Engineer: The target is histidinol-phosphate transaminase from Amygdaloideae.

Target sequence: MVRVGYGAFPLTIIEYLWRAKQPYNVSVAAEVSACAALENPTYLEMVKEALLQERERLYNLVKELPFLNPYPSYSNFILCEVTSGMDAKKLKEDLAKMGVMIRHYNNKELSGYVRISVGKPEHTDVLIDCLKRLS

Starting minibinder: MSIKEQMIYFHYKLKRLLDAEDYKEGNKVAYYAMPRLDFRADEFPEEFDKLDVVAVLIQLKGVRAAQ

This is the structural model for those sequences.
């Protein structure tokens, strides 16, 4: 298994991707693809694998929470149904007060849902800690 | 294509796939587009929001259709 974000790969690219003003809303695969695609196809595959690994980890951690039902993801985010009587908009607002940004939609069909972007592992850990404190 | 034009292009592309109920292809396109464009959302927030809603609806409806 090749680890990106934990090890010997170009840290400058990883740092660049995670230095945005909103570190919890990171689009690692898109930025790496734009910067490196023509120069190293194997590196792009390694970055995709790291993203898929972290997506799976985030999914499994969220699945353990009593008020979120994560959907299988085919993208760089996980869509979660907010359950147990918790209000999805309030969840977004409470996380924002704690420094964690997720998305909620005013669209009627999506109002009971939040979207969580897949980011670097330490941001996943912060998100999960915050969610546990709100339960 | 500029970032704004890409957001508009993929919004239309995903909207057509959503309307056709082609959730498998829609999710594949979103997997390609969303990481690229999510990073730039603050530059064109209205265009990104329209794209994002469609991408999320494709995922939601795809899961519901598989049940």
């Amino acid at each position: 298994m090749v680890r990106v974000g934990y090890g010997a790969f170009p840290l400058t690219i990883i740092e660049y991707l995670w230095r945005a003003k909103q570190p919890y809303n990171v689009s690692v695969a898109a930025e790496v693809s734009a910067c490196a695609a023509l120069e190293n196809p194997t590196y792009l595959e390694m970055v995709k694998e790291a993203l898929l690994q972290e997506r799976e980890r985030l999914y499994n951690l969220v699945k353990e929470l009593p008020f979120l039902n994560p959907y299988p993801s085919y993208s760089n985010f996980i869509l979660c149904e907010v359950t147990s009587g918790m209000d999805a908009k309030k969840l977004k607002e409470d996380l924002a007060k704690m420094g964690v940004m997720i998305r909620h939609y005013n669209n009627k069909e999506l109002s009971g849902y939040v979207r969580i972007s897949v980011g670097k592992p330490e941001h996943t850990d912060v998100l999960i800690d915050c969610l546990k404190r709100l339960s | 294509m500029s970032i704004k034009e890409q957001m508009i292009y993929f919004h239309y592309k995903l909207k057509r796939l959503l309307d056709a109920e082609d959730y498998k292809e829609g999710n594949k396109v979103a997997y390609y587009a969303m990481p690229r464009l999510d990073f730039r959302a603050d530059e064109f927030p209205e265009e990104f929001d329209k794209l994002d809603v469609v991408a999320v609806l494709i995922q939601l409806k795809g899961v519901r259709a598989a049940q």

Every structure and effect on binding discussed here comes from computation rather than experiment.

In the first round, is changing the binder's aspartate 52 to serine an improvement?

Analyst: No, predicted binding is on par. In helix 3, serine keeps the hydrogen bond and packing with target Tyr105 but gives up salt bridges to Arg103 and Arg115. The pose shifts: binder Asp49 loses its bridge too, while Val56 gains contact with target Arg115, perhaps compensating. Asp52 stays.

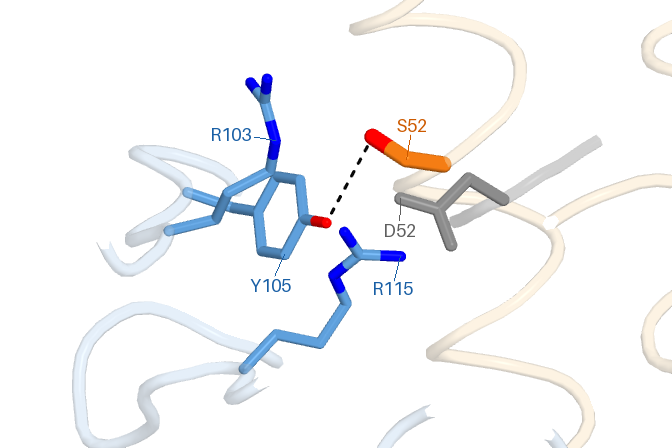
Aspartate 52 to serine, with the old side chain gray, the new one orange, and target Arg103, Tyr105 and Arg115 blue. These views use one predicted model apiece and draw its polar contacts as dashes; the text goes by what most predictions agree on, which may be fewer bonds.

Engineer: How would valine 53 to tyrosine change the binder's engagement?

Analyst: It leaves predicted engagement unchanged. This helix 3 position trades packing against target Tyr105 for contact with Asn107 and Leu110 and a hydrogen bond to Glu109. The pose moves, and the exchange seems even, so valine remains.

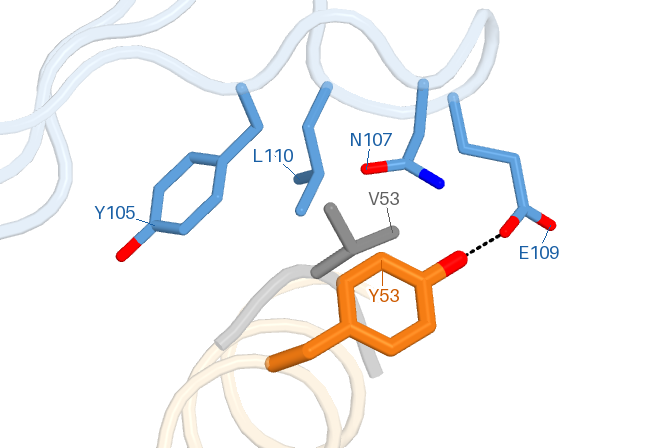
Valine 53 to tyrosine, with target Tyr105, Asn107, Glu109 and Leu110.

Engineer: How would you categorise leucine 57 to isoleucine?

Analyst: Affinity-reducing, by prediction. Leu57, in helix 3, rests against target Glu109 and Leu110. Isoleucine branches closer to the backbone and may fit less well, though the variant has no reliable pose to confirm that. Leucine stays.

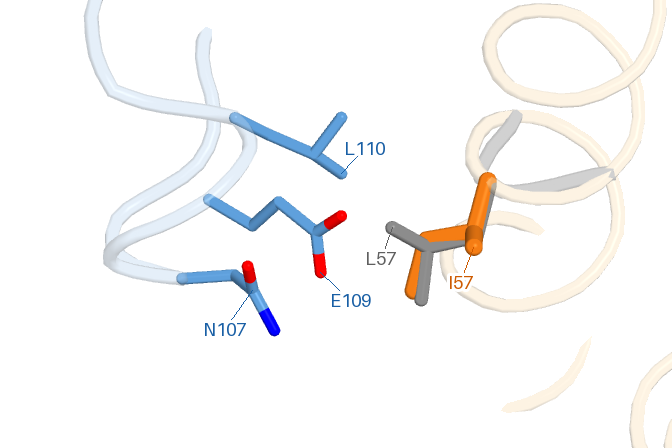
Leucine 57 to isoleucine, overlaid on the earlier pose, with target Asn107, Glu109 and Leu110.

Engineer: Is binding diminished by arginine 64 to glutamine?

Analyst: No, it is predicted to be undiminished. Arginine reaches from helix 3 to form a salt bridge with target Glu109 and a hydrogen bond with Tyr113. Glutamine only grazes Tyr113, suggesting those bonds are dispensable. The running best stands.

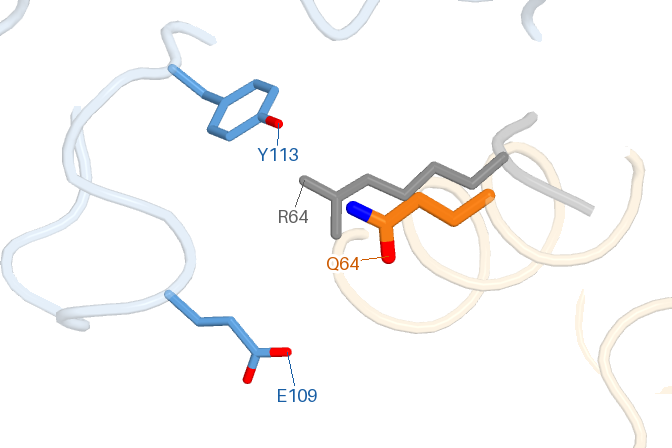
Arginine 64 to glutamine, with target Glu109 and Tyr113.

Engineer: Is aspartate 38 to alanine something I'd regret ordering?

Analyst: Not really; computed binding is unchanged. This loop residue loses its salt bridge to target Arg115 and just brushes Asn76. In the shifted pose, target Pro72 gains a backbone hydrogen bond from binder Gln59 and loses contact with binder Val63. Aspartate is retained.

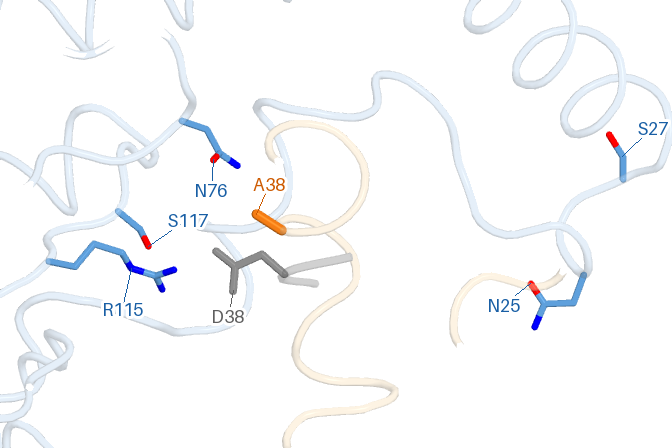
Aspartate 38 to alanine, with target Asn76, Arg115 and Ser117.

Engineer: If we change aspartate 49 to proline, does the binder hold on any differently?

Analyst: Yes, its predicted hold is far weaker, so the change is dropped. Asp49 pairs with target Arg103. Proline removes that charge and probably disrupts helix 3, since it lacks a backbone amide hydrogen. The variant cannot be placed with confidence.

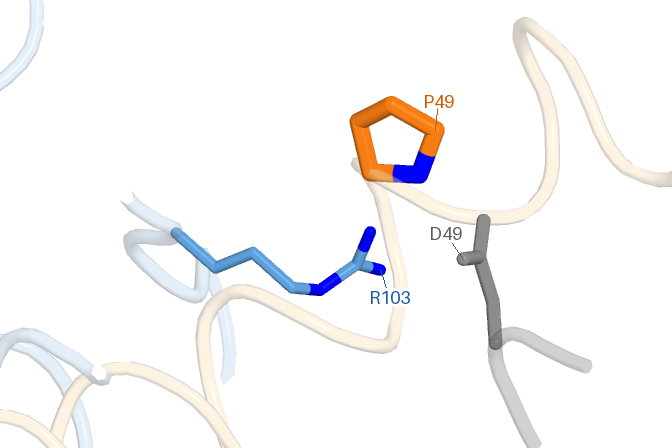
Aspartate 49 to proline, overlaid on the earlier pose, with target Arg103.

Engineer: Does glutamine 59 to glutamate improve on the running best?

Analyst: No, modelled binding is comparable. As the pose shifts, this helix 3 residue swaps a hydrogen bond to the target backbone at Leu79 for one at Tyr74, and lies against Phe77. The new charge brings no apparent advantage, so glutamine stays.

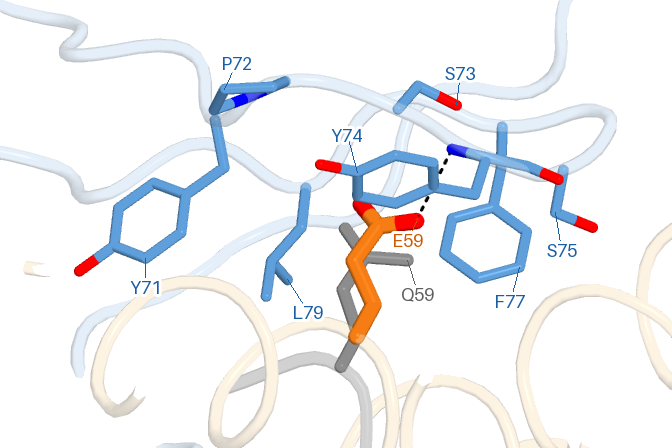
Glutamine 59 to glutamate, with target Tyr74, Phe77 and Leu79.

Engineer: What does aspartate 49 to leucine do to engagement?

Analyst: It weakens predicted engagement and is set aside. Leucine suits helices but cannot pair with target Arg103, which suggests the charge matters. However, there is no trustworthy pose, and that bridge vanishes harmlessly in the first round, so the explanation is incomplete.

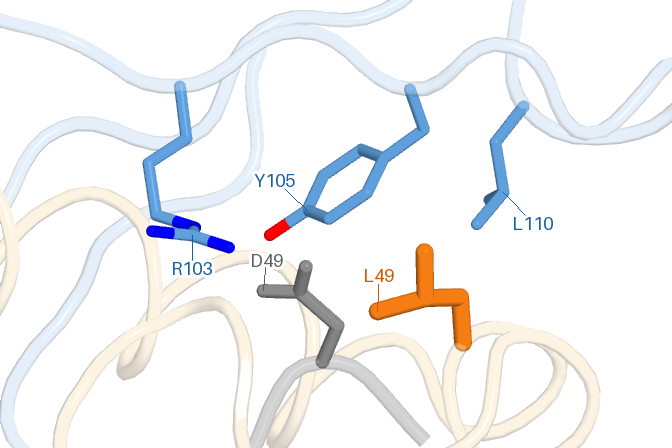
Aspartate 49 to leucine, overlaid on the earlier pose, with target Arg103, Tyr105 and Leu110.

Engineer: Is valine 53 to glutamate affinity-enhancing, reducing or neutral?

Analyst: Enhancing, in the prediction, and it becomes the running best. The pose adjusts, and the side chain leaves target Tyr105 to pack against and hydrogen-bond with Asn107. Tyrosine also touches Asn107 without benefit, so bonding to that amide may be what helps.

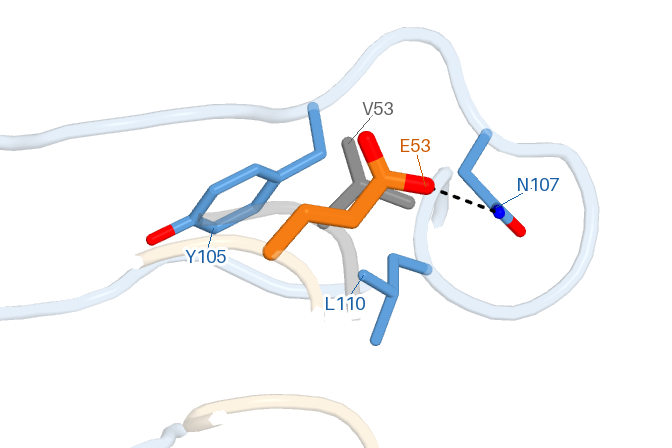
Valine 53 to glutamate, with target Tyr105, Asn107 and Leu110.

Engineer: Does arginine 36 to phenylalanine diminish binding?

Analyst: No, expected binding holds steady. This helix 2 residue moves from target Phe9 to Val4 as the binder repositions, apparently exchanging comparable nonpolar contacts. Arginine remains.

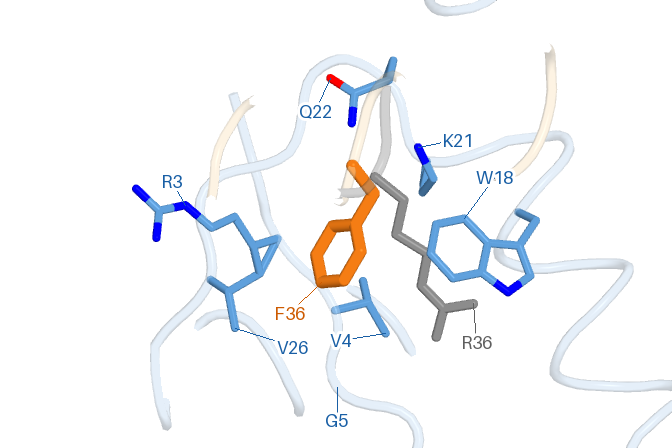
Arginine 36 to phenylalanine, with the old binder overlaid on the new pose near target Arg3, Val4 and Gly5.

Engineer: Would I regret ordering glutamate 25 to leucine?

Analyst: Not really; predicted binding is the same. Neither side chain makes lasting target contact from this spot in helix 2. The shifted pose gives binder Asp38 a hydrogen bond to target Ser117, without net benefit. The change is not kept.

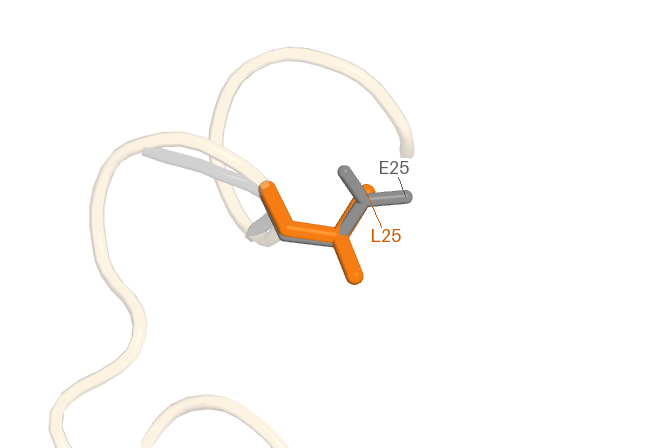
Glutamate 25 to leucine, with the old binder overlaid on the new pose and no target residue nearby.

Engineer: With glutamine 59 to asparagine, is the hold any different?

Analyst: Yes, it is predicted to hold better, and Asn59 carries forward. By now, Gln59 hydrogen-bonds to the backbone of target Pro72 and touches Ser73 and Phe77. Asparagine keeps all but the Ser73 contact in a shifted pose. The shorter amide may fit more comfortably, but the contacts alone don't explain the gain.

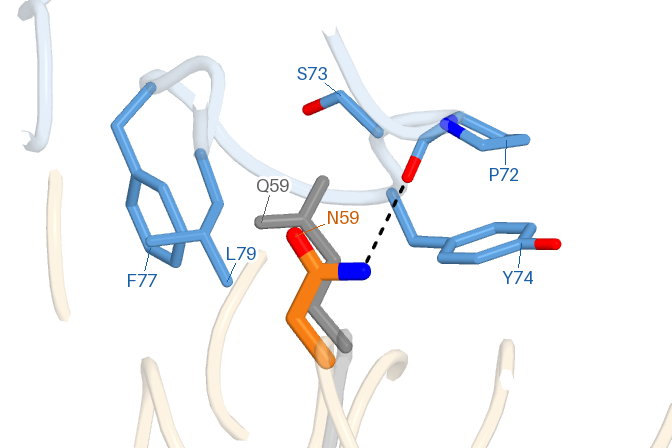
Glutamine 59 to asparagine, with target Pro72, Ser73 and Phe77.

Engineer: Is lysine 4 to threonine an improvement over the running best?

Analyst: No, computed binding is on par. Neither residue engages the target consistently from helix 1, and lysine stays.

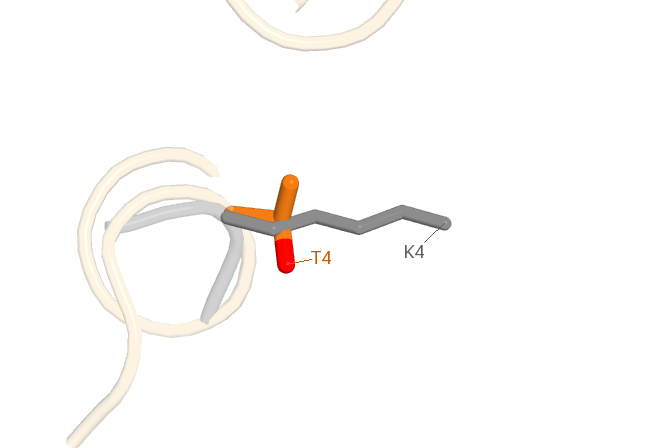
Lysine 4 to threonine, with the old binder overlaid on the new pose and no target residue nearby.

Engineer: How would isoleucine 3 to glutamine affect engagement?

Analyst: Modelled engagement is unchanged. This helix 1 position also lacks persistent target contact, whether nonpolar or polar. Isoleucine remains.

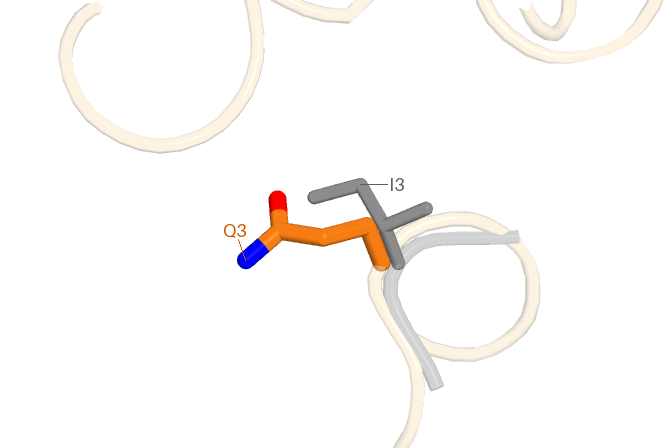
Isoleucine 3 to glutamine, with the old binder overlaid on the new pose and no target residue in range.

Engineer: Which category fits proline 35 to threonine?

Analyst: Predicted affinity-enhancing, making it the running best. Both residues sit against target Asn76, while binder Asp52 loses its packing against target Arg115, so the contacts offer no clear reason. Removing proline may let helix 2 settle better.

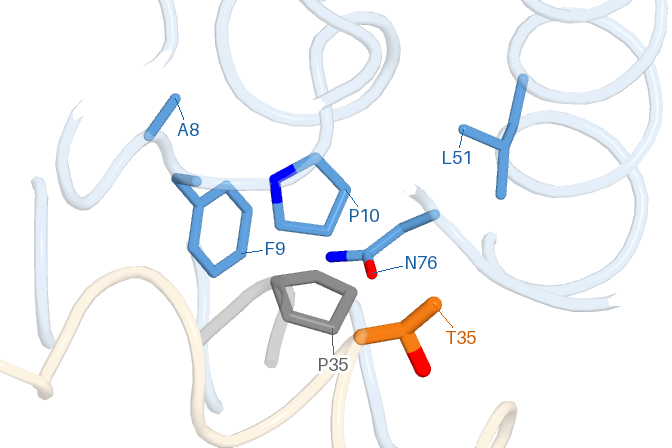
Proline 35 to threonine, with target Pro10, Leu51 and Asn76.

Engineer: Is binding diminished with tyrosine 31 to leucine?

Analyst: Yes, predicted binding drops. From helix 2, tyrosine spans target Leu51 and Ser75, whereas leucine reaches only Ser75. Binder Asn59 gains a hydrogen bond to the backbone of target Tyr74, apparently too little to replace the ring's packing. Tyrosine stays.

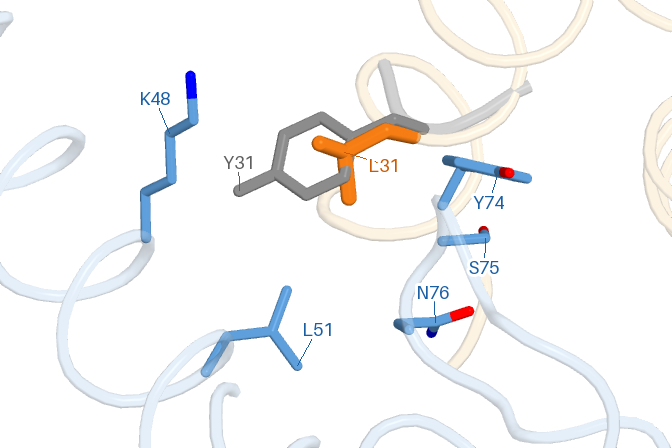
Tyrosine 31 to leucine, with target Leu51, Tyr74 and Ser75.

Engineer: Would I regret aspartate 38 to alanine on the current running best?

Analyst: Probably; computed binding gets worse. Asp38 now hydrogen-bonds to target Asn76 and Ser117 besides pairing with Arg115, while alanine merely skims Pro10 and Asn76. Packing also rearranges around target Arg103, Tyr105 and Arg115. The richer polar network may explain why a previously neutral change now costs something. Aspartate is kept.

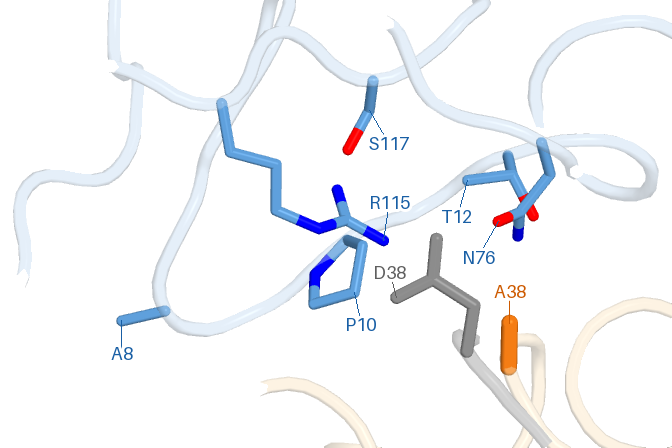
Aspartate 38 to alanine, with target Pro10, Asn76, Arg115 and Ser117.

Engineer: If we change alanine 30 to valine, does the hold differ?

Analyst: Yes, the modelled hold is stronger, and valine is kept. Alanine, in helix 2, hardly reaches target Ser75, whereas valine meets Phe77. Binder Met34 also gains contact with that ring as Asn59 leaves it, and Asp52 again packs against target Arg115. Better nonpolar coverage of the ring plausibly explains the gain.

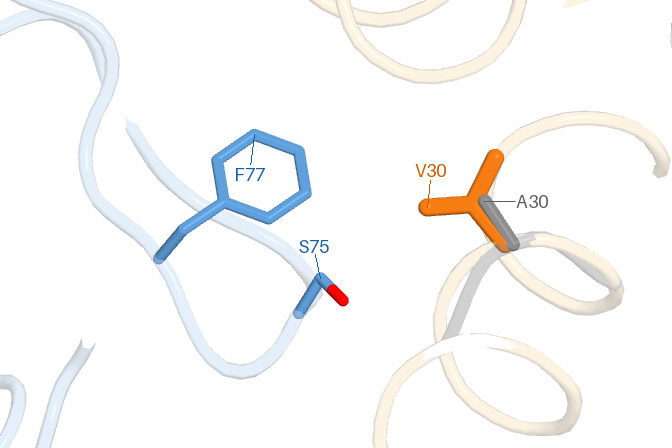
Alanine 30 to valine, with the old binder overlaid on the new pose beside target Ser75 and Phe77.

Engineer: Which design is best overall?

Analyst: The one combining Val30, Thr35, Glu53 and Asn59. Its predicted binding is far better than the start's, and its interface is modelled with confidence.

Final sequence: MSIKEQMIYFHYKLKRLLDAEDYKEGNKVVYYAMTRLDFRADEFPEEFDKLDEVAVLINLKGVRAAQ

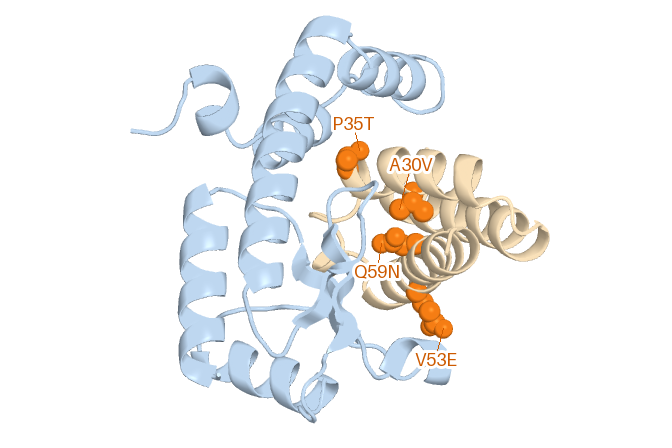
The final complex, with the target pale blue, the binder pale orange and side chains differing from the start as orange spheres.

Engineer: What does this target want from a binder?

Analyst: The predictions favor nonpolar packing from helices 2 and 3: valine at 30 against target Phe77, tyrosine at 31 reaching target Leu51, and leucine at 57 against target Leu110. Binder Val56, Leu60 and Val63 extend that surface, although no round varies them.

They also favor acidic side chains at binder positions 38, 49 and 53, facing target Arg115, Arg103 and Asn107 respectively. A short amide suits position 59, beside the target backbone, and threonine is preferred to proline at 35.

The changes to avoid are proline above all at 49, leucine at 49 or 31, isoleucine at 57, and alanine at 38 once its polar network has formed. Not every salt bridge appears essential: binder positions 52 and 64 accept neutral polar replacements without predicted loss.